User: The target is a bacterial large polyvalent protein-associated domain-containing protein, possibly just one domain of it: MGIEEILQRDSKYKYMLLGRMQSDCEYYLGFGNRNQSRLWAGNEEKQIEYMKQLYNSFDEDEKPQWLSMSQILDYARQMIPSAE

The starting nanobody is: QVQLQESGGGLVQPGGSLRLSCAASGFTFSDYYESWVRQAPEKGLEWVSTINIHSGFAYYKDSVKGRFTVSRDNAKNTLYLQMNSLKPEDAAQYYCARGRSFLGESNLGRFPLRGQGTQVTVSS

Backbone model:
Amino acid sequence: MGIEEILQRDSKYKYMLLGRMQSDCEYYLGFGNRNQSRLWAGNEEKQIEYMKQLYNSFDEDEKPQWLSMSQILDYARQMIPSAE
Amino acid sequence: QVQLQESGGGLVQPGGSLRLSCAASGFTFSDYYESWVRQAPEKGLEWVSTINIHSGFAYYKDSVKGRFTVSRDNAKNTLYLQMNSLKPEDAAQYYCARGRSFLGESNLGRFPLRGQGTQVTVSS
């Protein structure tokens, strides 16, 4: 499923997917030993790009309280070596 | 006061099954990642499984994948671990633990907010 199809889904689905993608990043950086096959999007760069687009697809008053853009960028810094 | 109380441990034969429970109180259960960790004699804490608070998606240590199932019931403030096909290497004190994220307050496998544990013993 591509990002354009994902962004057209209802809010419940988008919150659930964004939460799954966050925990995939956490697993990847911790107990998952940087195994990109466990990332929902299949690789580090797509994972981060999809999370940014999902996060930004919510209006300001609908953004999840459990995730910030700053945290997404921090995942990117840790997951993508060229992002230094 | 934050409390986590594990139960359901016991003695089983290899290949047997147990279902562990973790009763939570003193905090909003649905706001936290919940994990199972275990400690065998003379070993450190070992992560076993975590369930995501937002999607219900679960993560498992490779050696237990396919045999263990973590679940949660937010209405009952209870975390569960169904353990099937138990092996002698699964014998340990099992703890439930919470965190704000998968690696939240745990800091590389440290789980300071955990219960007293429940013992799982696999005979011979």
């Amino acid at each position: 499923m591509g990002i354009e199809e994902i962004l057209q889904r209802d809010s419940k689905y988008k919150y659930m997917l964004l939460g799954r993608m966050q925990s995939d990043c956490e697993y990847y950086l911790g107990f998952g030993n940087r195994n990109q096959s466990r990332l929902w999007a299949g690789n580090e760069e797509k994972q981060i790009e999809y999370m940014k687009q999902l996060y930004n697809s919510f209006d300001e008053d609908e953004k999840p309280q459990w995730l910030s853009m700053s945290q997404i960028l921090d995942y990117a810094r840790q997951m993508i070596p060229s992002a230094e | 006061q934050v409390q986590l109380q594990e139960s359901g441990g016991g003695l089983v034969q290899p290949g047997g099954s147990l279902r562990l429970s973790c009763a939570a109180s003193g905090f909003t259960f649905s706001d936290y990642y919940e994990s199972w960790v275990r400690q065998a004699p003379e070993k450190g804490l070992e992560w076993v499984s975590t369930i995501n608070i937002h999607s219900g998606f679960a993560y498992y240590k490779d050696s237990v994948k396919g045999r263990f199932t973590v679940s949660r019931d937010n209405a009952k403030n209870t975390l569960y671990l169904q353990m099937n096909s138990l092996k002698p290497e699964d014998a340990a004190q099992y703890y439930c633990a919470r965190g704000r994220s998968f690696l939240g307050e745990s800091n590389l496998g440290r789980f300071p907010l955990r219960g007293q544990g429940t013992q799982v013993t696999v005979s011979s």

How does it sit on the target?

Reply: Structures and binding changes alike are computed predictions, not laboratory measurements. Numbering is sequential along each chain, not by an antibody scheme.

The nanobody covers a largely helical patch. In CDR2, Asn52 hydrogen-bonds to target Ser23 and the Gly19 backbone, and Tyr59 to target Ser23 and Asp24. Framework Trp47 and CDR3 Phe102 rest against target Tyr27 and Phe31, while framework Asp62 forms a salt bridge with target Arg38. This design is the current lead, the one each round's substitutions are made on and compared with.

User: What does Y59N+F111Y do? Besides its hydrogen bonds, Tyr59 lies against target Tyr27; Phe111 has no steady target contact.

Reply: The variant is predicted to bind worse, with no reliable pose. Asparagine probably lacks tyrosine's reach and packing surface, though this round cannot separate the substitutions.

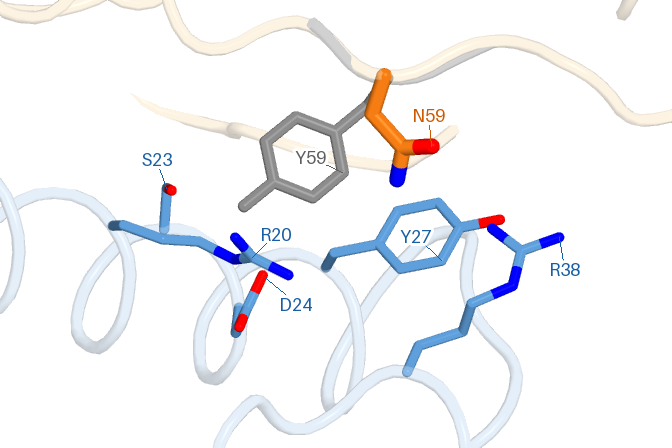
Y59N near target Ser23, Asp24 and Tyr27, with the old side chain gray, the new one orange and target residues blue. Here and below, any dashes link polar atoms that lie close in one sampled model; the text counts only contacts that most of the models share.

User: And S101L+F102L? Ser101 grazes target Glu26, while Phe102 meets target Glu26, Tyr27 and Phe31.

Reply: This pair is predicted to bind worse, and its placement is uncertain. Losing the aromatic ring or adding bulk at 101 could be responsible.

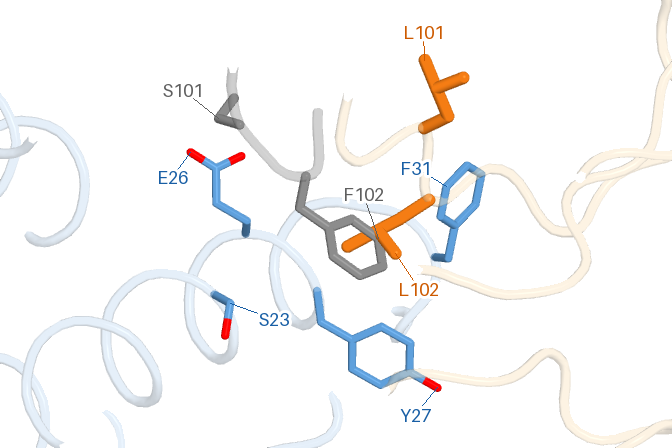
S101L+F102L beside target Glu26, Tyr27 and Phe31.

User: Leu103 lightly brushes target Glu26, Gly30 and Phe31. What about L103K?

Reply: It is predicted to bind worse, without a dependable pose. A charge may be unwelcome beside target Phe31, despite the acidic Glu26 nearby.

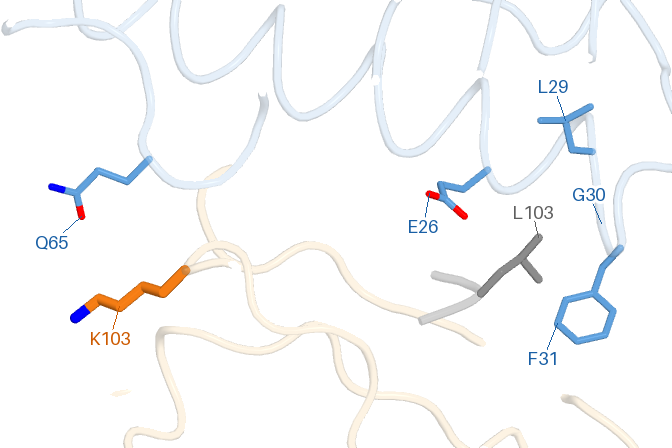
L103K near target Glu26, Gly30 and Phe31.

User: How does Y33L+Y59T fare? Tyr33 just reaches target Gln22 and Ser23; Tyr59 bonds to target Ser23 and Asp24.

Reply: Predicted binding is worse, and the pose is unresolved. Threonine is probably too short to keep those bonds, but either substitution could contribute.

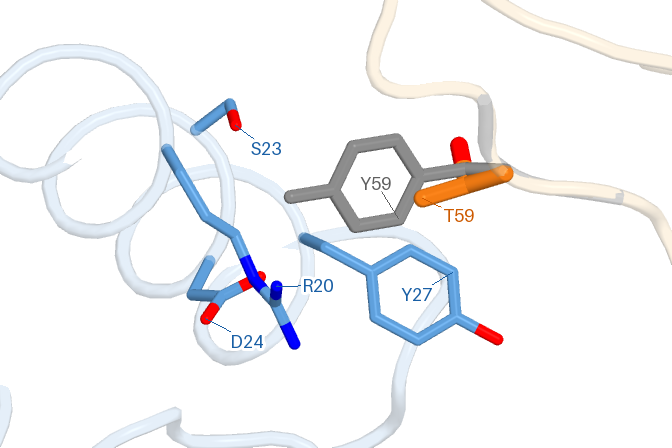
Y59T with target Ser23, Asp24 and Tyr27.

User: What if Y33R alone alters that light contact with target Gln22 and Ser23?

Reply: The design is predicted to bind worse. No trustworthy pose shows why, though a ring may fit here better than a flexible, charged chain.

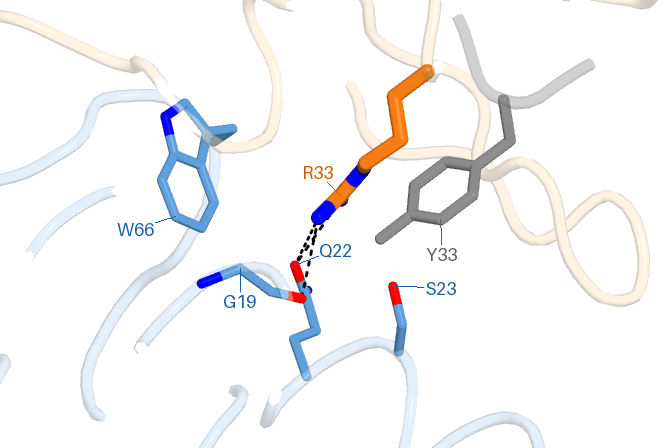
Y33R near target Gln22, Ser23 and Trp66.

User: What about S101I+L103I? Both original residues skim target Glu26, and Leu103 also target Gly30 and Phe31.

Reply: Together they are predicted to bind worse, with no clear placement. Isoleucine branches close to the backbone, which might distort CDR3. The starting design remains the current lead.

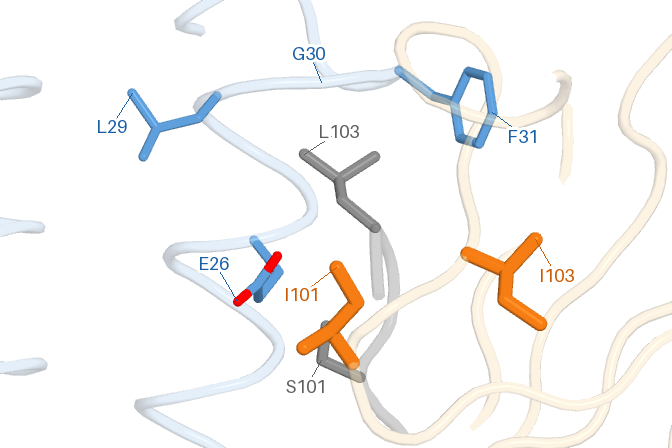
S101I+L103I beside target Glu26, Gly30 and Phe31.

User: Gly104 makes no lasting target contact. What happens with G104T?

Reply: This variant is predicted to bind far better and becomes the current lead. Thr104 only brushes target Gly30 and Phe31, but contacts shift elsewhere. Tyr32 replaces His54 against target Trp66, and Phe57 and Tyr59 reach target Arg38. The Asp62 salt bridge disappears, as does Phe102's contact with target Phe31. Replacing flexible glycine may steady CDR3 and so reseat the nanobody.

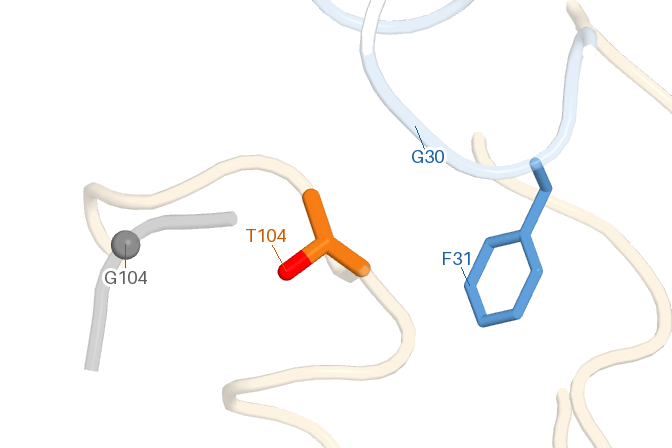
G104T next to target Gly30 and Phe31.

User: And T104G+E105L? Thr104 has those light contacts, and Glu105 leans on target Phe31.

Reply: It is predicted to bind worse, so Thr104 stays. Neither new residue holds a target contact. Phe102 gains a backbone hydrogen bond to target Glu26, but the previous packing shifts reverse. That suggests restoring glycine matters, although leucine's share is unknown.

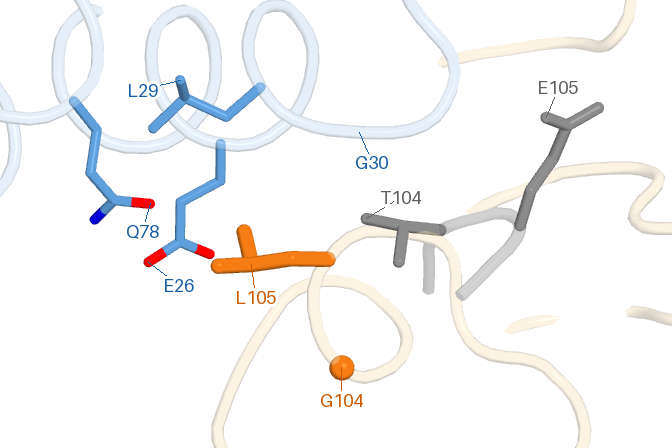
T104G+E105L near target Glu26, Leu29 and Gly30.

User: Phe102 now sits against target Glu26 and Tyr27. What does F102Y do?

Reply: The variant is predicted to bind far worse and has no reliable pose. Tyrosine adds only a hydroxyl, so this spot may lack room or a partner for it.

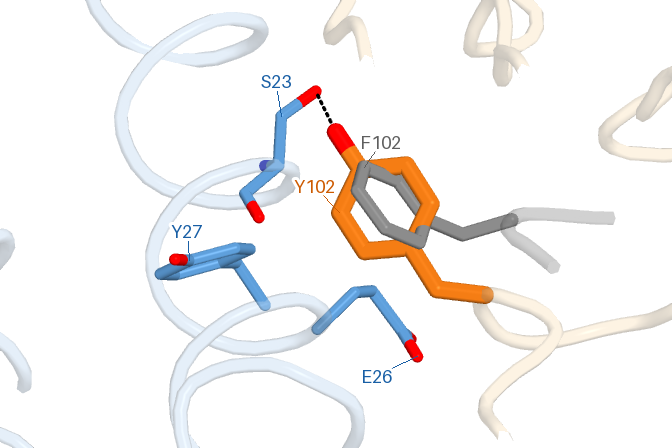
F102Y with target Ser23, Glu26 and Tyr27.

User: How about G99E, where glycine has no consistent target contact?

Reply: Modelled binding is worse. Glu99 also stays off the target, while Phe57 loses target Arg38. The effect is presumably indirect, perhaps through loop shape.

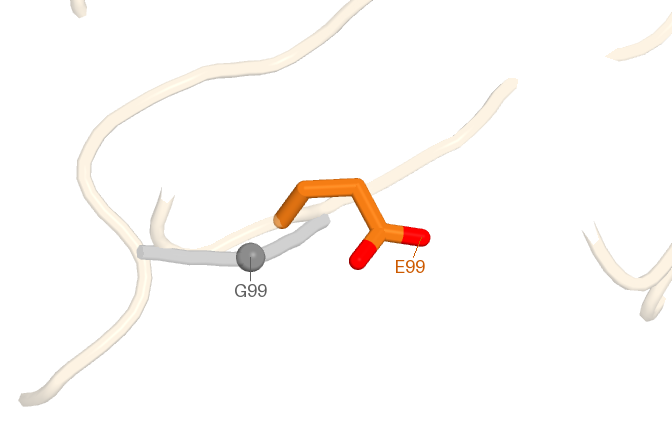
G99E, with no target residue close enough to draw.

User: What about Y59N alone? Tyr59 now hydrogen-bonds to target Asp24 and the Arg20 backbone, and nestles among target Ser23, Asp24, Tyr27 and Arg38.

Reply: It is predicted to bind far worse, with no convincing placement. This isolates Tyr59's importance: its ring probably supplies packing while positioning the hydroxyl where shorter polar residues cannot reach.

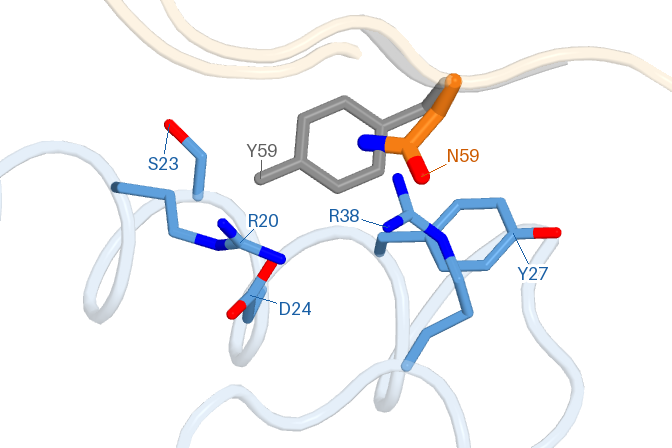
Y59N among target Arg20, Ser23, Asp24, Tyr27 and Arg38.

User: Ser55 rests on target Arg20. And S55N?

Reply: That design is predicted to bind worse. Asn55 merely grazes target Met16, Gly19 and Arg20, and Phe57 loses target Arg38. The smaller serine may permit a closer fit to the helix.

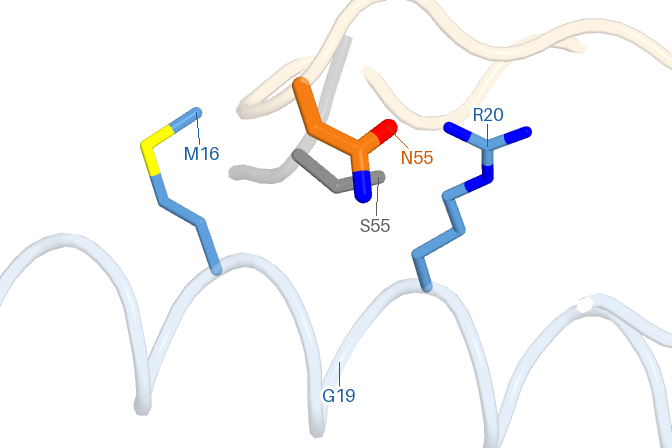
S55N beside target Met16, Gly19 and Arg20.

User: What does Y32M do, given that Tyr32 lies against target Trp66?

Reply: Binding is predicted to be worse. Met32 still meets target Trp66, so the contacts leave this unexplained; a flat ring may simply suit tryptophan better.

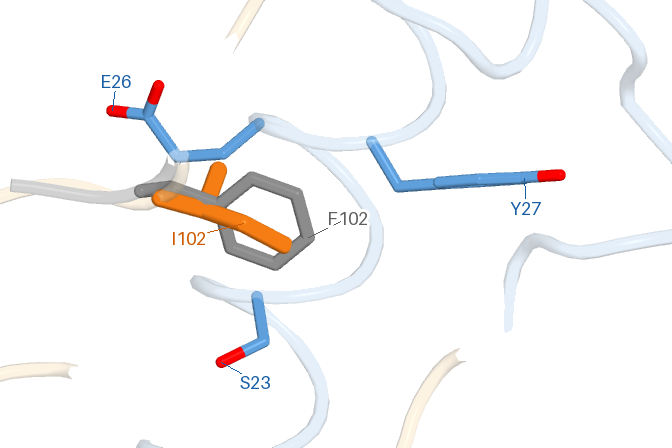
F102I, a separate substitution, near target Ser23, Glu26 and Tyr27.



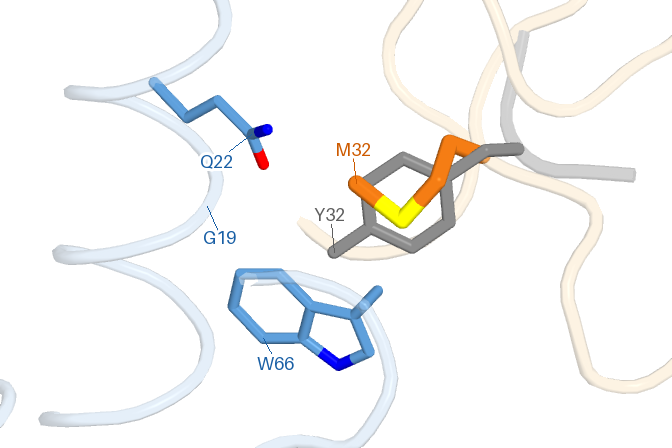
Y32M near target Gly19, Gln22 and Trp66.

User: And F102I, the round between S55N and Y32M, which replaces the ring against target Glu26 and Tyr27? Then comes F57Y, where Phe57 touches target Arg20 and Arg38.

Reply: F102I is predicted to bind far worse, with an uncertain pose. Alongside the tyrosine and leucine variants, this suggests that position 102 needs a flat, nonpolar ring.

In its own round, F57Y is predicted to bind worse. Tyr57 keeps both target arginines, so the contacts offer no explanation.

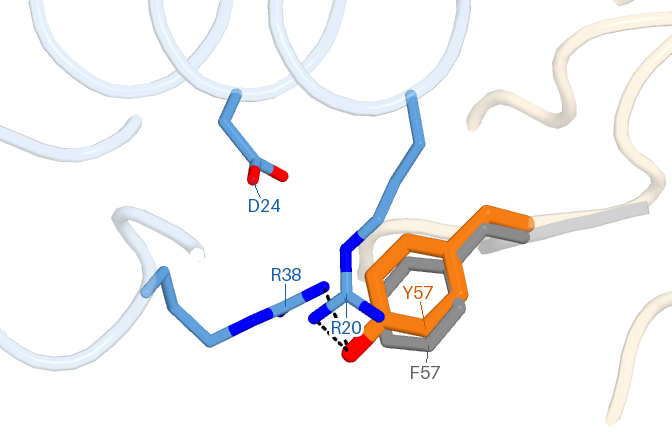
F57Y with target Arg20, Asp24 and Arg38.

User: Glu105 leans on target Phe31. What about E105P?

Reply: It is predicted to bind better and joins G104T in the current lead. Pro105 lies against both Gly30 and Phe31 of the target, although Phe57 loses target Arg38. Since leucine made no steady contact here, albeit beside Gly104, proline's rigidity may matter more than hydrophobicity alone.

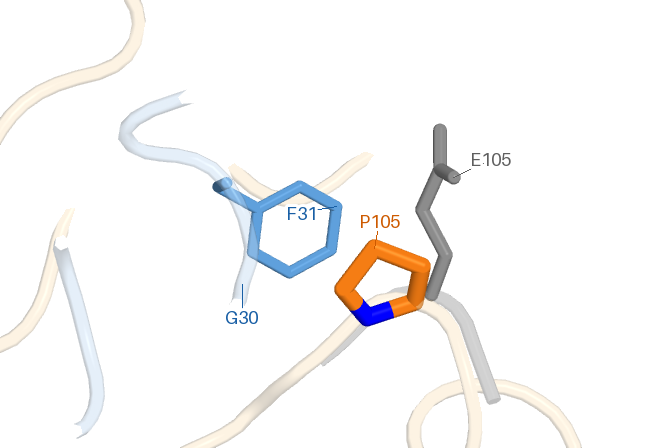
E105P beside target Gly30 and Phe31.

User: And H54I+L103P? His54 now only skims target Met16, and Leu103 target Phe31.

Reply: The pair is predicted to bind better, and both substitutions are kept. Ile54 settles against target Trp66, while Pro103 still just brushes target Phe31. Asn52 gains packing against target Ser23, and Phe57 regains target Arg38. Added nonpolar contact or a stiffer CDR3 could explain this, but neither substitution is isolated.

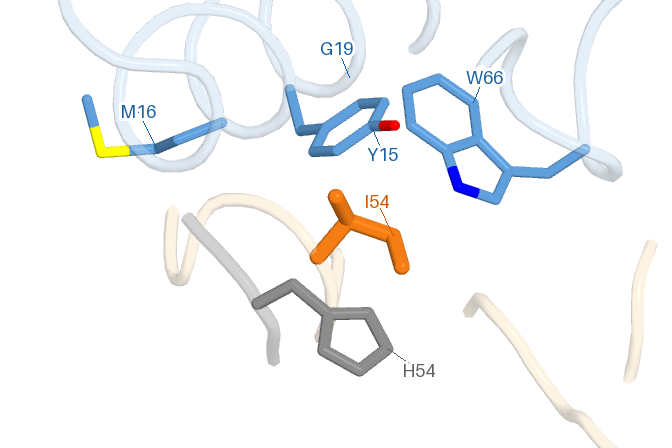
H54I near target Tyr15, Met16, Gly19 and Trp66.

User: Which design ranks highest overall?

Reply: H54I+L103P+G104T+E105P, which has a confidently modelled interface and is predicted to bind far better than the start: QVQLQESGGGLVQPGGSLRLSCAASGFTFSDYYESWVRQAPEKGLEWVSTINIISGFAYYKDSVKGRFTVSRDNAKNTLYLQMNSLKPEDAAQYYCARGRSFPTPSNLGRFPLRGQGTQVTVSS

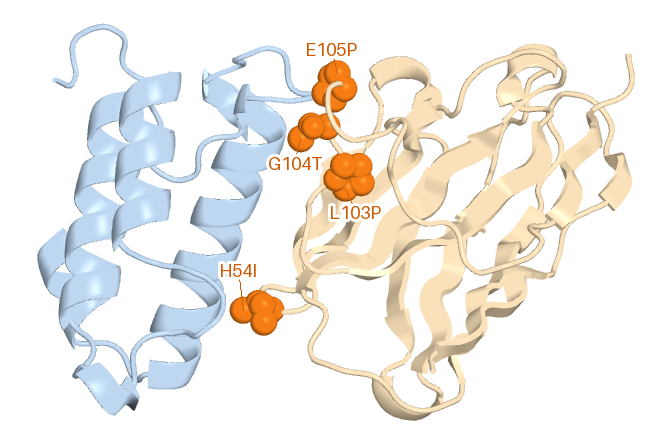
The final complex, with the target pale blue, the binder pale orange and substituted side chains as orange spheres.

User: What does this target want from a binder?

Reply: The predictions favor an aromatic core against the target helix bearing Ser23 and Tyr27: Tyr59 for packing and hydrogen bonds, and Phe102 for a plain ring, supported by Trp47 and Asn52. Around it, they favor small Ser55, Phe57 against the target's arginines, and Tyr32 against target Trp66. By the target's Gly30 and Phe31 loop, they prefer the conformationally restricted Thr104 and Pro105. Ile54 and Pro103 are favored as a pair.

They argue most strongly against shortening Tyr59, altering Phe102 or leaving glycine at 104. The charged residues tried at binder positions 33, 99 and 103 are also disfavored.